# Fitting a helical minibinder to a DUF4362 protein

A row of β-strands flanked by loops offers a binder a mixed surface, with hydrophobic side chains lying among charged ones. The chemical problem is to cover the former without leaving the latter short of water or a polar partner. Here that surface belonged to a DUF4362 domain-containing protein from Fictibacillus, and the binder had 88 residues.

Target sequence: MKLFGFVLLAGAIFFSGCENLGAIRVEDKNGEFKNPMGFNSFFKDVQDQTESKLTFIKYGIEGQRSVEKITYDGDSLKVHQTVDKKFVEEYKCDGIEKQNKQDEFIFVLTDCKDSLKNIELVTVPIEKMKY

Starting binder: MSVREEIREIIEEIDRLIEKFGDRPEFIELFERVAKIESIKASKRLRETHRRLVAIYLYVPDPEEREKLVKEVLKELKEVIEELLEEE

In silico complex, binder last:
């Protein structure tokens, strides 16, 4: 009788890759996403208490450019937003949640300070979120 | 320039925008100036009003509807900022 083996390499492999990539970049241009899996990668980094940076670029209807830079330092999230290169706001949140709906994933920043509570970061159709 | 004088200039700019809805550069500069007030005075109403203005700028495509909504929010923004000025 032979035992089947299984190999658990997840921890070591992940450590060797993530630190060298800098900020995860994701874009949303009126529902056309670039690198939507980046949201899931950032979420997993936060759940694993791994420092991570996300740059989320959104384009407005007339081509306005919103940039949200989100830095997780291992304890909390700091969000810095500009619109067309002008500073709009900065705030902190305690975490991020991923809500699985029937046909979409919703990423939510949780327990945001200064009475912001929970802020929806993005909603992504499931067909665009391939693992 | 003092903080109070800077806030009064922001109020005057808001009044100009309410009367003559300007182009995008005037809005963009207002965002940054309001954010400066937010950094000095924590106010839930100021932050919520500012976030609403940014959303209208980004996502309301009809120019006539956008102008109407902007003017409504600018009036509220002015009221909030005036209240913050009076608290000093």
């Amino acid at each position: 009788m032979k035992l089947f083996g299984f190999v658990l390499l997840a921890g070591a492999i992940f450590f060797s890759g993530c630190e060298n990539l800098g900020a995860i970049r994701v874009e949303d241009k009126n529902g056309e996403f670039k690198n939507p899996m980046g949201f899931n990668s950032f979420f997993k980094d936060v759940q694993d208490q791994t420092e991570s940076k996300l740059t989320f670029i959104k384009y407005g209807i007339e081509g306005q450019r919103s940039v949200e830079k989100i830095t997780y330092d291992g304890d909390s999230l700091k969000v810095h937003q500009t619109v067309d290169k002008k500073f709009v706001e900065e705030y902190k949140c305690d975490g991020i949640e991923k809500q699985n709906k029937q046909d979409e994933f919703i990423f939510v920043l949780t327990d945001c300070k200064d009475s912001l509570k929970n802020i929806e970061l993005v909603t992504v159709p499931i067909e665009k979120m391939k693992y | 320039m003092s903080v109070r004088e800077e806030i009064r200039e922001i109020i005057e700019e808001i009044d100009r925008l309410i009367e003559k809805f300007g182009d995008r550069p005037e809005f963009i500069e207002l965002f940054e100036r309001v954010a400066k007030i937010e950094s000095i005075k924590a106010s839930k109403r100021l932050r919520e009003t500012h976030r609403r203005l940014v959303a209208i700028y980004l996502y309301v495509p009809d120019p006539e509807e956008r102008e109407k909504l902007v003017k409504e929010v600018l009036k509220e923004l002015k009221e909030v900022i005036e209240e913050l000025l009076e608290e000093e």

All structures and binding effects below are model predictions, not experimental findings. Each step mutated the running best, and its mutations were carried forward only if the variant replaced that design.

## The two helices facing the strands

Step 1 changed Arg24 to Pro in binder helix 2, where the arginine had formed a salt bridge with target Asp84. With proline in place, the binder was predicted to outbind the starting design by a wide margin, and it became the running best. Pro24 only grazed target Glu62 and Gln64, but binder Ile28 shifted from target Asp84 to Val83, and binder His50 gained a hydrogen bond to the backbone of target Val88. Removing the arginine may have let the helices settle more favorably.

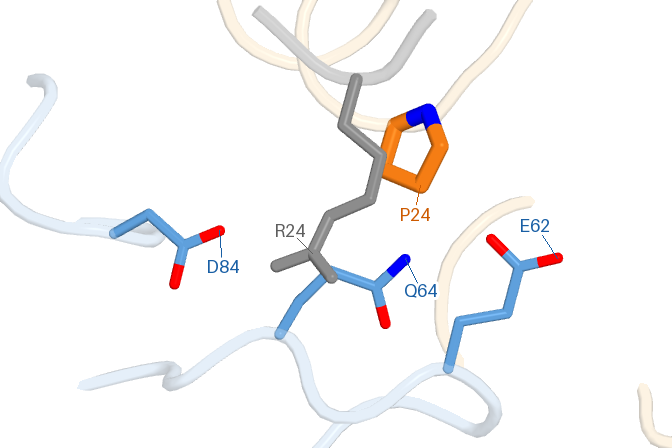
Arg24 to Pro near target Glu62, Gln64 and Asp84, with the old side chain gray, the new one orange and target residues blue. Dashes in these pictures mark polar contacts in a single prediction; the description keeps to bonds found in a majority of the models.

Step 2 changed Arg51 to Lys in helix 3. The arginine had paired with target Glu89 and rested against Ile119. The variant was expected to bind far less tightly than the running best. No reliable pose emerged, suggesting that positive charge alone could not replace the reach and flat face of the guanidinium group.

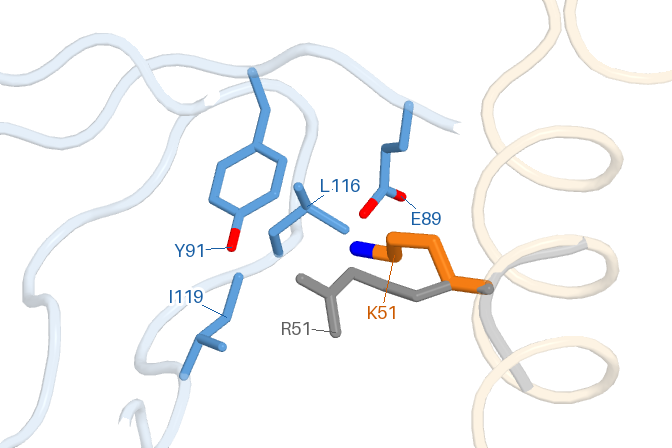
Arg51 to Lys, overlaid on the earlier pose, with target Glu89, Tyr91, Leu116 and Ile119.

Step 3 changed Val54 to Ala, shortening a helix 3 side chain that lay against target Val88. Carrying alanine, the binder formed a much weaker predicted interaction than the running best. Its placement was uncertain, but losing two methyl groups plausibly left a gap in the hydrophobic packing.

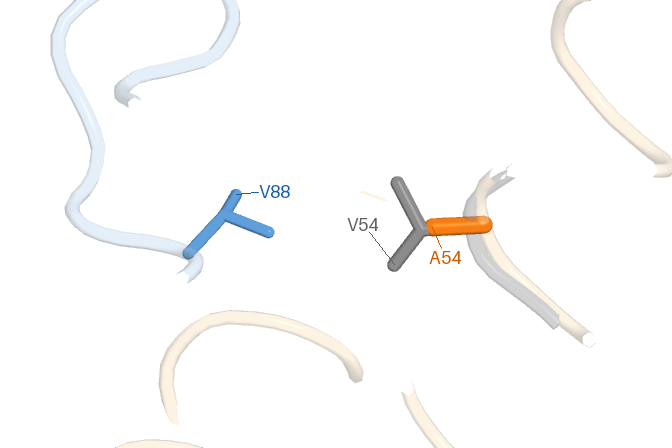
Val54 to Ala, overlaid on the earlier pose, beside target Val88.

In step 4, Ile28 to Met altered a helix 2 residue touching target Val83 and Lys86. With this mutation, the binder was modelled to underperform the running best. Methionine kept both contacts, although binder Leu58 lost touch with target Gly60. A flexible chain may have filled the space less efficiently than β-branched isoleucine.

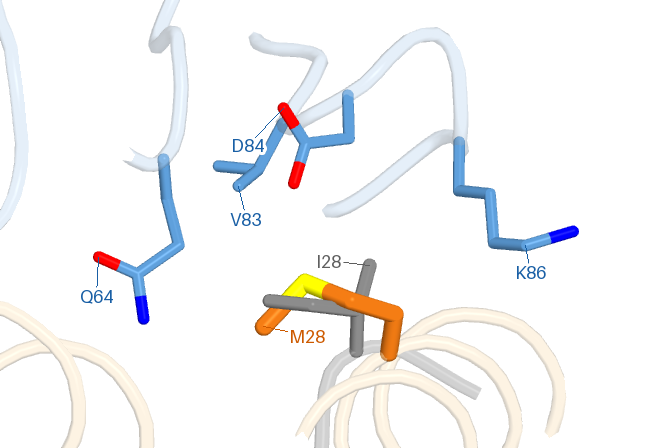
Ile28 to Met among target Gln64, Val83, Asp84 and Lys86.

Step 5 combined Ile28 to Leu, Arg47 to Asn and Glu48 to Ala. Ile28 had touched target Val83 and Lys86, and Glu48 had brushed Ser115. Arg47 had paired with target Asp114, contacted Leu116 and hydrogen-bonded to the Glu90 backbone. The variant was expected to bind less tightly than the running best. Leu28 kept its neighbors, while Asn47 and Ala48 scarcely reached the target. Losing the long cation was a plausible cause, though the mutations were not separated.

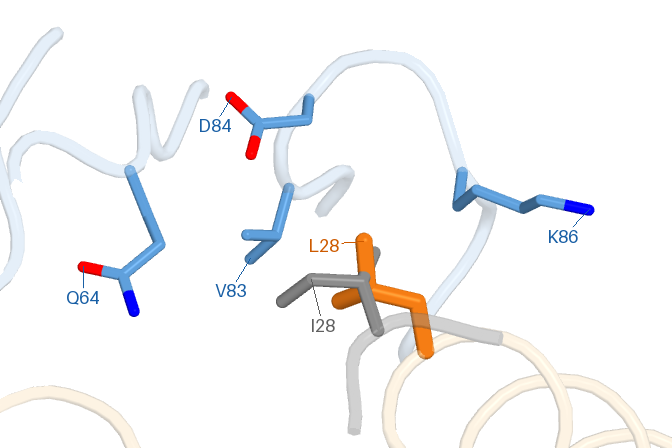
Ile28 to Leu, one of this step's mutations, with target Gln64, Val83, Asp84 and Lys86.

Step 6 joined Phe31 to His, Ala35 to Phe and Val54 to Ser. Ala35 had sat against target Phe87 and Val88, Phe31 had skimmed the same pair, and Val54 had touched Val88. Carrying all three, the binder had a far weaker computed interaction than the running best, with no dependable pose. Crowding at position 35 or added polarity beside the hydrophobic patch could each have contributed.

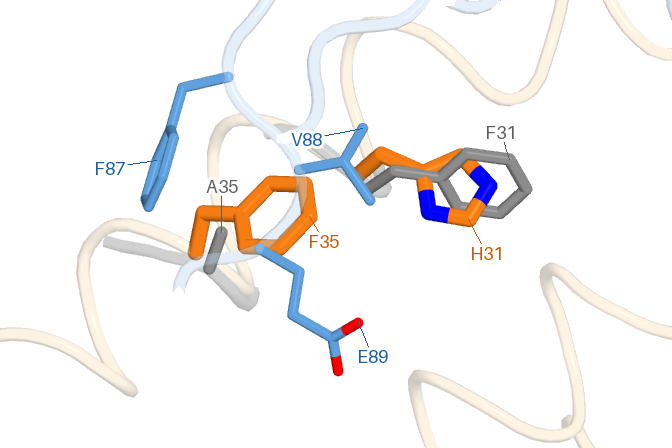
Ala35 to Phe and Phe31 to His, overlaid on the earlier pose, near target Phe87, Val88 and Glu89.

Step 7 changed Glu32 to His in helix 2, where the glutamate had formed a salt bridge with target Lys86. With histidine in place, the binder was predicted to outbind the running best and replaced it. His32 still touched Lys86 and now hydrogen-bonded to the backbone of target Phe87. A bond to the relatively rigid backbone may have been worth more than an ion pair with a mobile lysine.

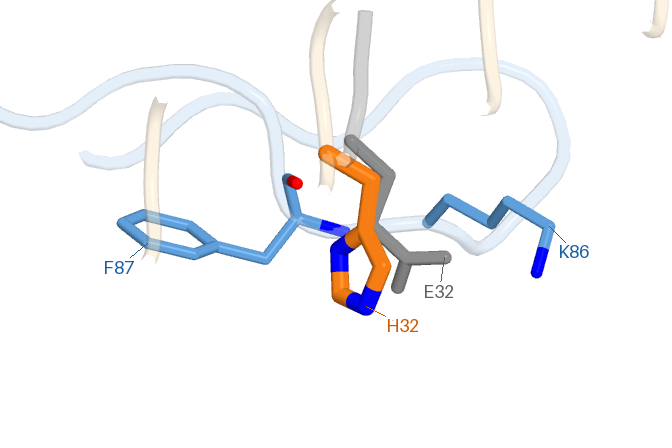
Glu32 to His beside target Lys86 and Phe87.

## Around target Glu89 and the Asp114 loop

Step 8 changed Arg51 to Asn. The arginine now lay against target Leu116 and Ile119 while pairing with Glu89. The variant was expected to bind much less tightly than the running best. It could not be placed with confidence, and a short, neutral amide probably supplied neither the reach nor the charge.

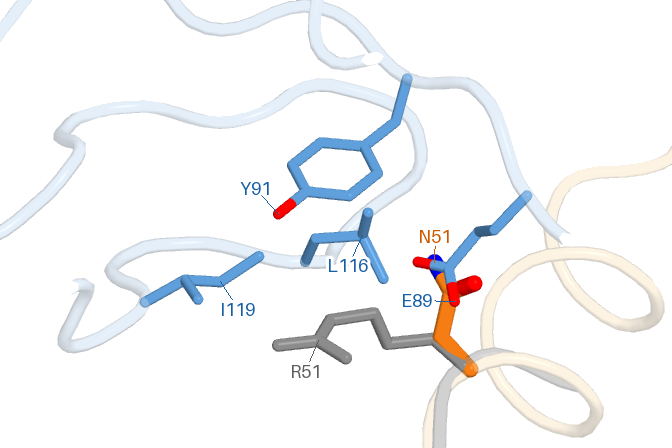
Arg51 to Asn, overlaid on the earlier pose, with target Glu89, Tyr91, Leu116 and Ile119.

Step 9 changed Val34 to Thr at a helix 2 position with no consistent target contact. Carrying threonine, the binder formed a far weaker predicted interaction than the running best. Thr34 also stayed clear of the target, while binder Ile28 and Val54 gained contacts with target Asp84 and Val88, respectively. These contacts did not explain the loss; the hydroxyl may have disturbed the binder's own packing.

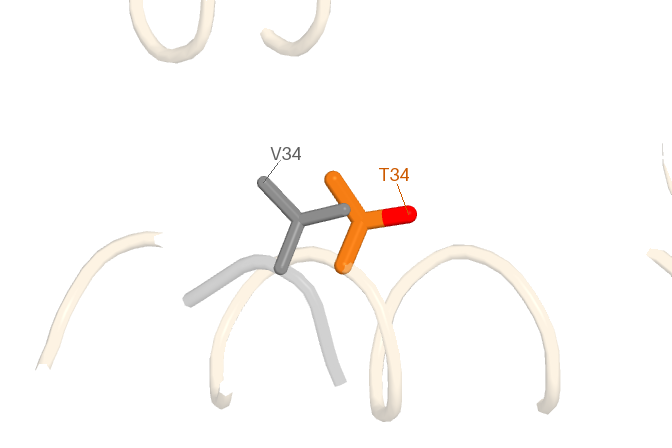
Val34 to Thr, with no target residue close enough to draw.

Step 10 tried Arg51 to Lys in the His32 background, again replacing the side chain that spanned target Glu89, Leu116 and Ile119. With lysine there, the binder was modelled to underperform the running best severely. The pose was again unresolved, reinforcing the inference that shape mattered as well as charge.

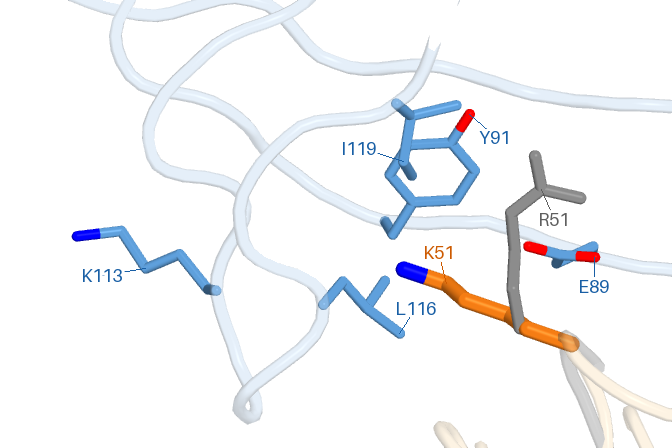
Arg51 to Lys, overlaid on the earlier pose, with target Glu89, Tyr91, Lys113, Leu116 and Ile119.

Step 11 changed Lys44 to Pro in helix 3, where the lysine had touched target Asp114. The variant was expected to bind about as well as the running best, so it was not kept. Pro44 contacted both Asp114 and Leu116, but binder Arg47 lost its salt bridge to the former and its contact with the latter. The gains and losses may have cancelled.

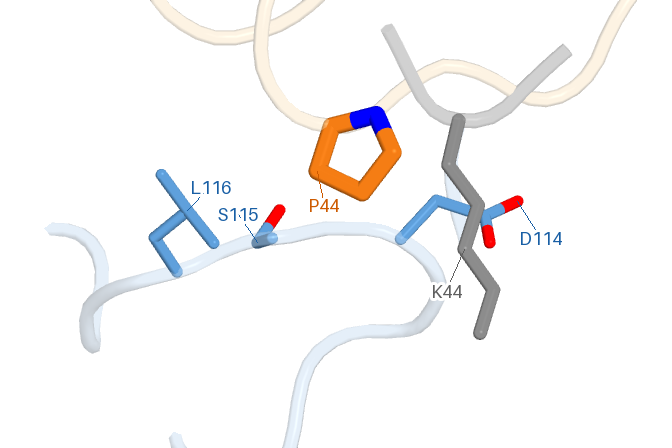
Lys44 to Pro beside target Asp114, Ser115 and Leu116.

In step 12, Arg51 to Tyr put an aromatic ring in place of the cation contacting target Glu89, Leu116 and Ile119. Carrying tyrosine, the binder had a much weaker computed interaction than the running best. No convincing pose was found. Bulk and a flat face, without arginine's charge and flexibility, seemed insufficient.

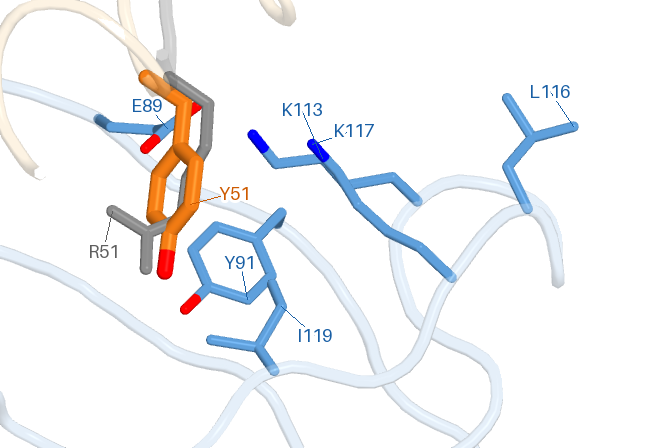
Arg51 to Tyr with target Glu89, Tyr91, Lys113, Leu116, Lys117 and Ile119.

Step 13 changed Arg47 to Lys. The arginine had paired with target Asp114, leaned on Leu116 and hydrogen-bonded to the Glu90 backbone. With lysine in place, the binder was predicted to outbind the running best and succeeded it. Lys47 preserved all these interactions, and binder Leu58 regained contact with target Gly60. The slimmer cation may have fitted more easily, although the nearly unchanged contacts left the reason open.

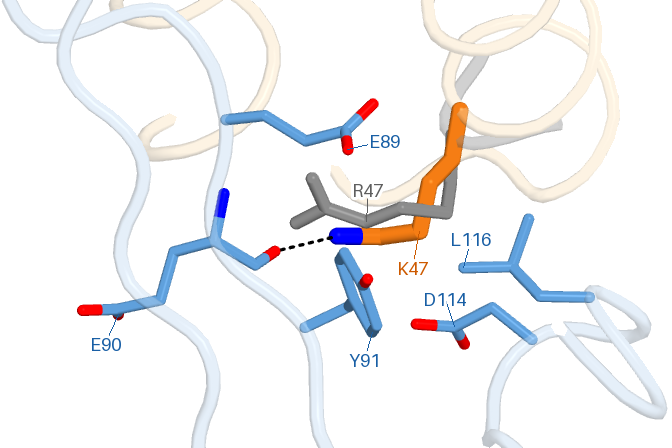
Arg47 to Lys among target Glu89, Glu90, Tyr91, Asp114 and Leu116.

## From the central strands to the flanking loops

Step 14 changed Val54 to Ile. By this point the valine made only a marginal contact, with target Gln81. The variant was expected to bind about as well as the running best and was set aside. Ile54 reached target Val88 and Glu89, while binder Leu58 lost Gly60. The position apparently had room for an extra carbon but gained little from it.

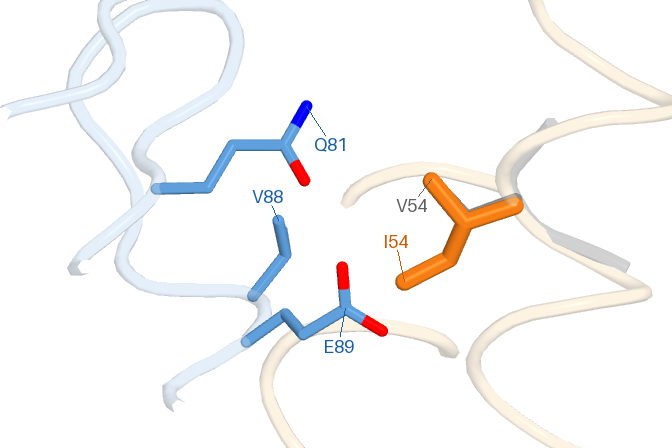
Val54 to Ile near target Gln81, Val88 and Glu89.

Step 15 changed Pro24 to Lys, replacing a ring that had lightly brushed target Glu62 and Gln64. Carrying lysine, the binder formed a predicted interaction that roughly matched the running best, and proline stayed. Lys24 found no lasting partner. This suggested that step 1 owed more to removing arginine than to any special property of proline.

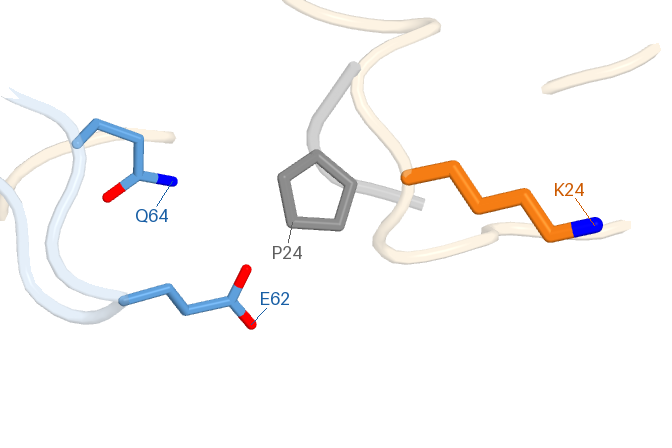
Pro24 to Lys near target Glu62 and Gln64.

Step 16 combined His32 to Glu, Leu58 to Met and Arg66 to Lys. His32 had bonded to the target Phe87 backbone. Leu58 had touched target Gly60, Gln64 and Val83, with a backbone hydrogen bond to Ile61. Arg66, in helix 4, had contacted target Ile61 and paired with Glu62. With these mutations, the binder was modelled to underperform the running best. Glu32 traded the Phe87 bond for a salt bridge to target Lys86, Met58 lost Gly60, and Lys66 kept only its ion pair. Reversing step 7 probably contributed, but the other mutations could have shared the blame.

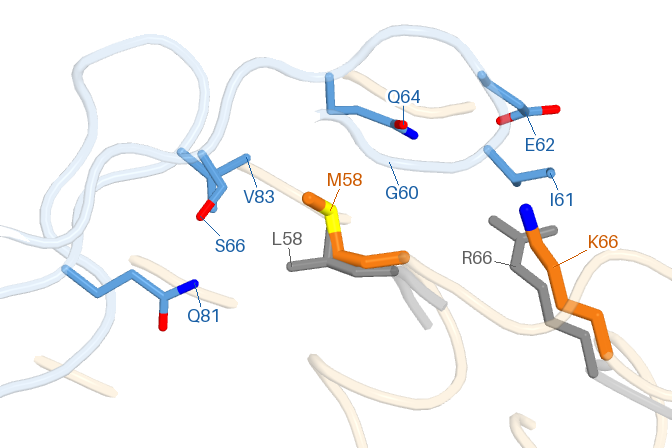
Leu58 to Met and Arg66 to Lys with target Gly60, Ile61, Glu62, Gln64, Ser66, Gln81 and Val83.

Step 17 joined Val54 to Ile, Tyr59 to Glu and Pro61 to Arg. Val54 had grazed target Gln81, binder Tyr59 had rested against target Lys58 and Gly60, and Pro61, in the loop after helix 3, had touched target Ile61. The variant was expected to bind more tightly than the running best and took its place.

Ile54 met target Val88, and Glu59 formed a salt bridge with target Lys58. Arg61 kept the Ile61 contact and added hydrogen bonds to target Asn30 and the backbone of target Tyr59. Meanwhile, binder Leu58 lost its backbone bond to Ile61. Since Ile54 alone had been neutral, the new polar contacts were the likelier source of the gain, though neither of those mutations was tested singly.

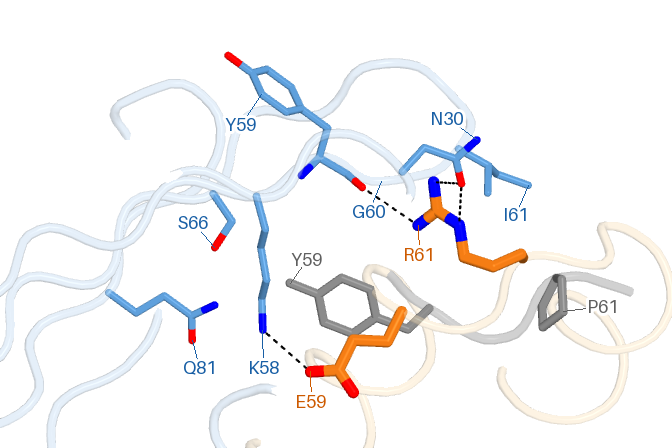
Tyr59 to Glu and Pro61 to Arg with target Asn30, Lys58, Tyr59, Gly60, Ile61, Ser66 and Gln81.

Step 18 changed Ala35 to Gly, removing the methyl group that sat against target Phe87 and Val88. Carrying glycine, the binder formed a far weaker predicted interaction than the running best. With no trustworthy pose, the cause remained uncertain, but glycine could have both opened a cavity and loosened helix 2.

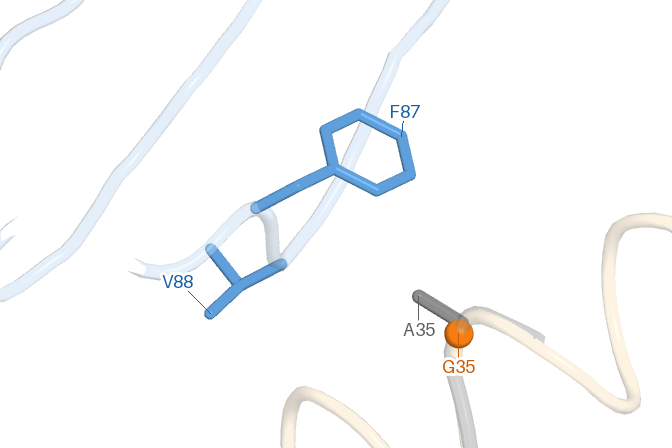
Ala35 to Gly, overlaid on the earlier pose, beside target Phe87 and Val88.

Step 19 changed Glu48 to Gln in helix 3, where the glutamate had just reached target Leu116. With glutamine in place, the binder was predicted to match the running best, and the mutation was not kept. Gln48 lay against target Ser115 and Leu116 and hydrogen-bonded to the Ser115 backbone. These peripheral contacts may have done little more than replace interactions with water.

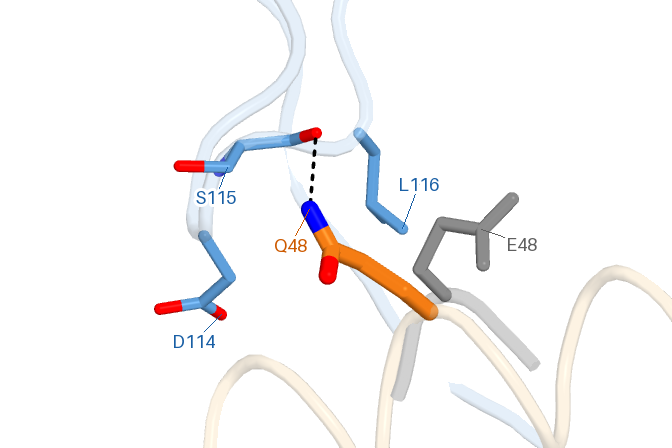
Glu48 to Gln beside target Asp114, Ser115 and Leu116.

## The interface as a whole

The best design overall came from step 17. It carried Arg24 to Pro, Glu32 to His, Arg47 to Lys, Val54 to Ile, Tyr59 to Glu and Pro61 to Arg. Its interface was modelled with confidence, and its predicted binding was far better than that of the starting design.

Final binder: MSVREEIREIIEEIDRLIEKFGDPPEFIELFHRVAKIESIKASKRLKETHRRLIAIYLEVRDPEEREKLVKEVLKELKEVIEELLEEE

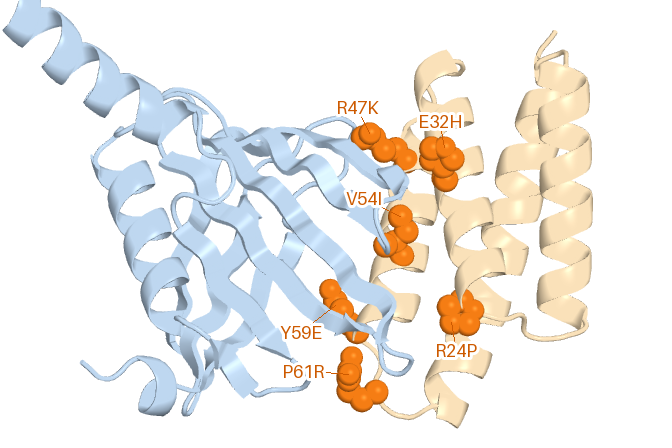
The final complex, with the target pale blue, the binder pale orange and side chains that differ from the start shown as orange spheres.

The predictions favored close hydrophobic packing over target Val83, Phe87 and Val88, with isoleucine at binder position 28, alanine at 35, and valine or isoleucine at 54. Around this center, they favored histidine at 32 to bond with the target backbone, and lysine at 47 among the target's acidic residues. Position 51 called for arginine, which in the final model lay against target Tyr91, Leu116 and Ile119. Glu59 and Arg61 were favored together as polar partners for the region around target Lys58, while binder positions 24, 44 and 48 allowed some variation.

The predictions argued against shrinking binder position 35 or 54, replacing Arg51 even with lysine, restoring arginine at 24, and introducing a hydroxyl at 34, although that residue made no steady contact with the target.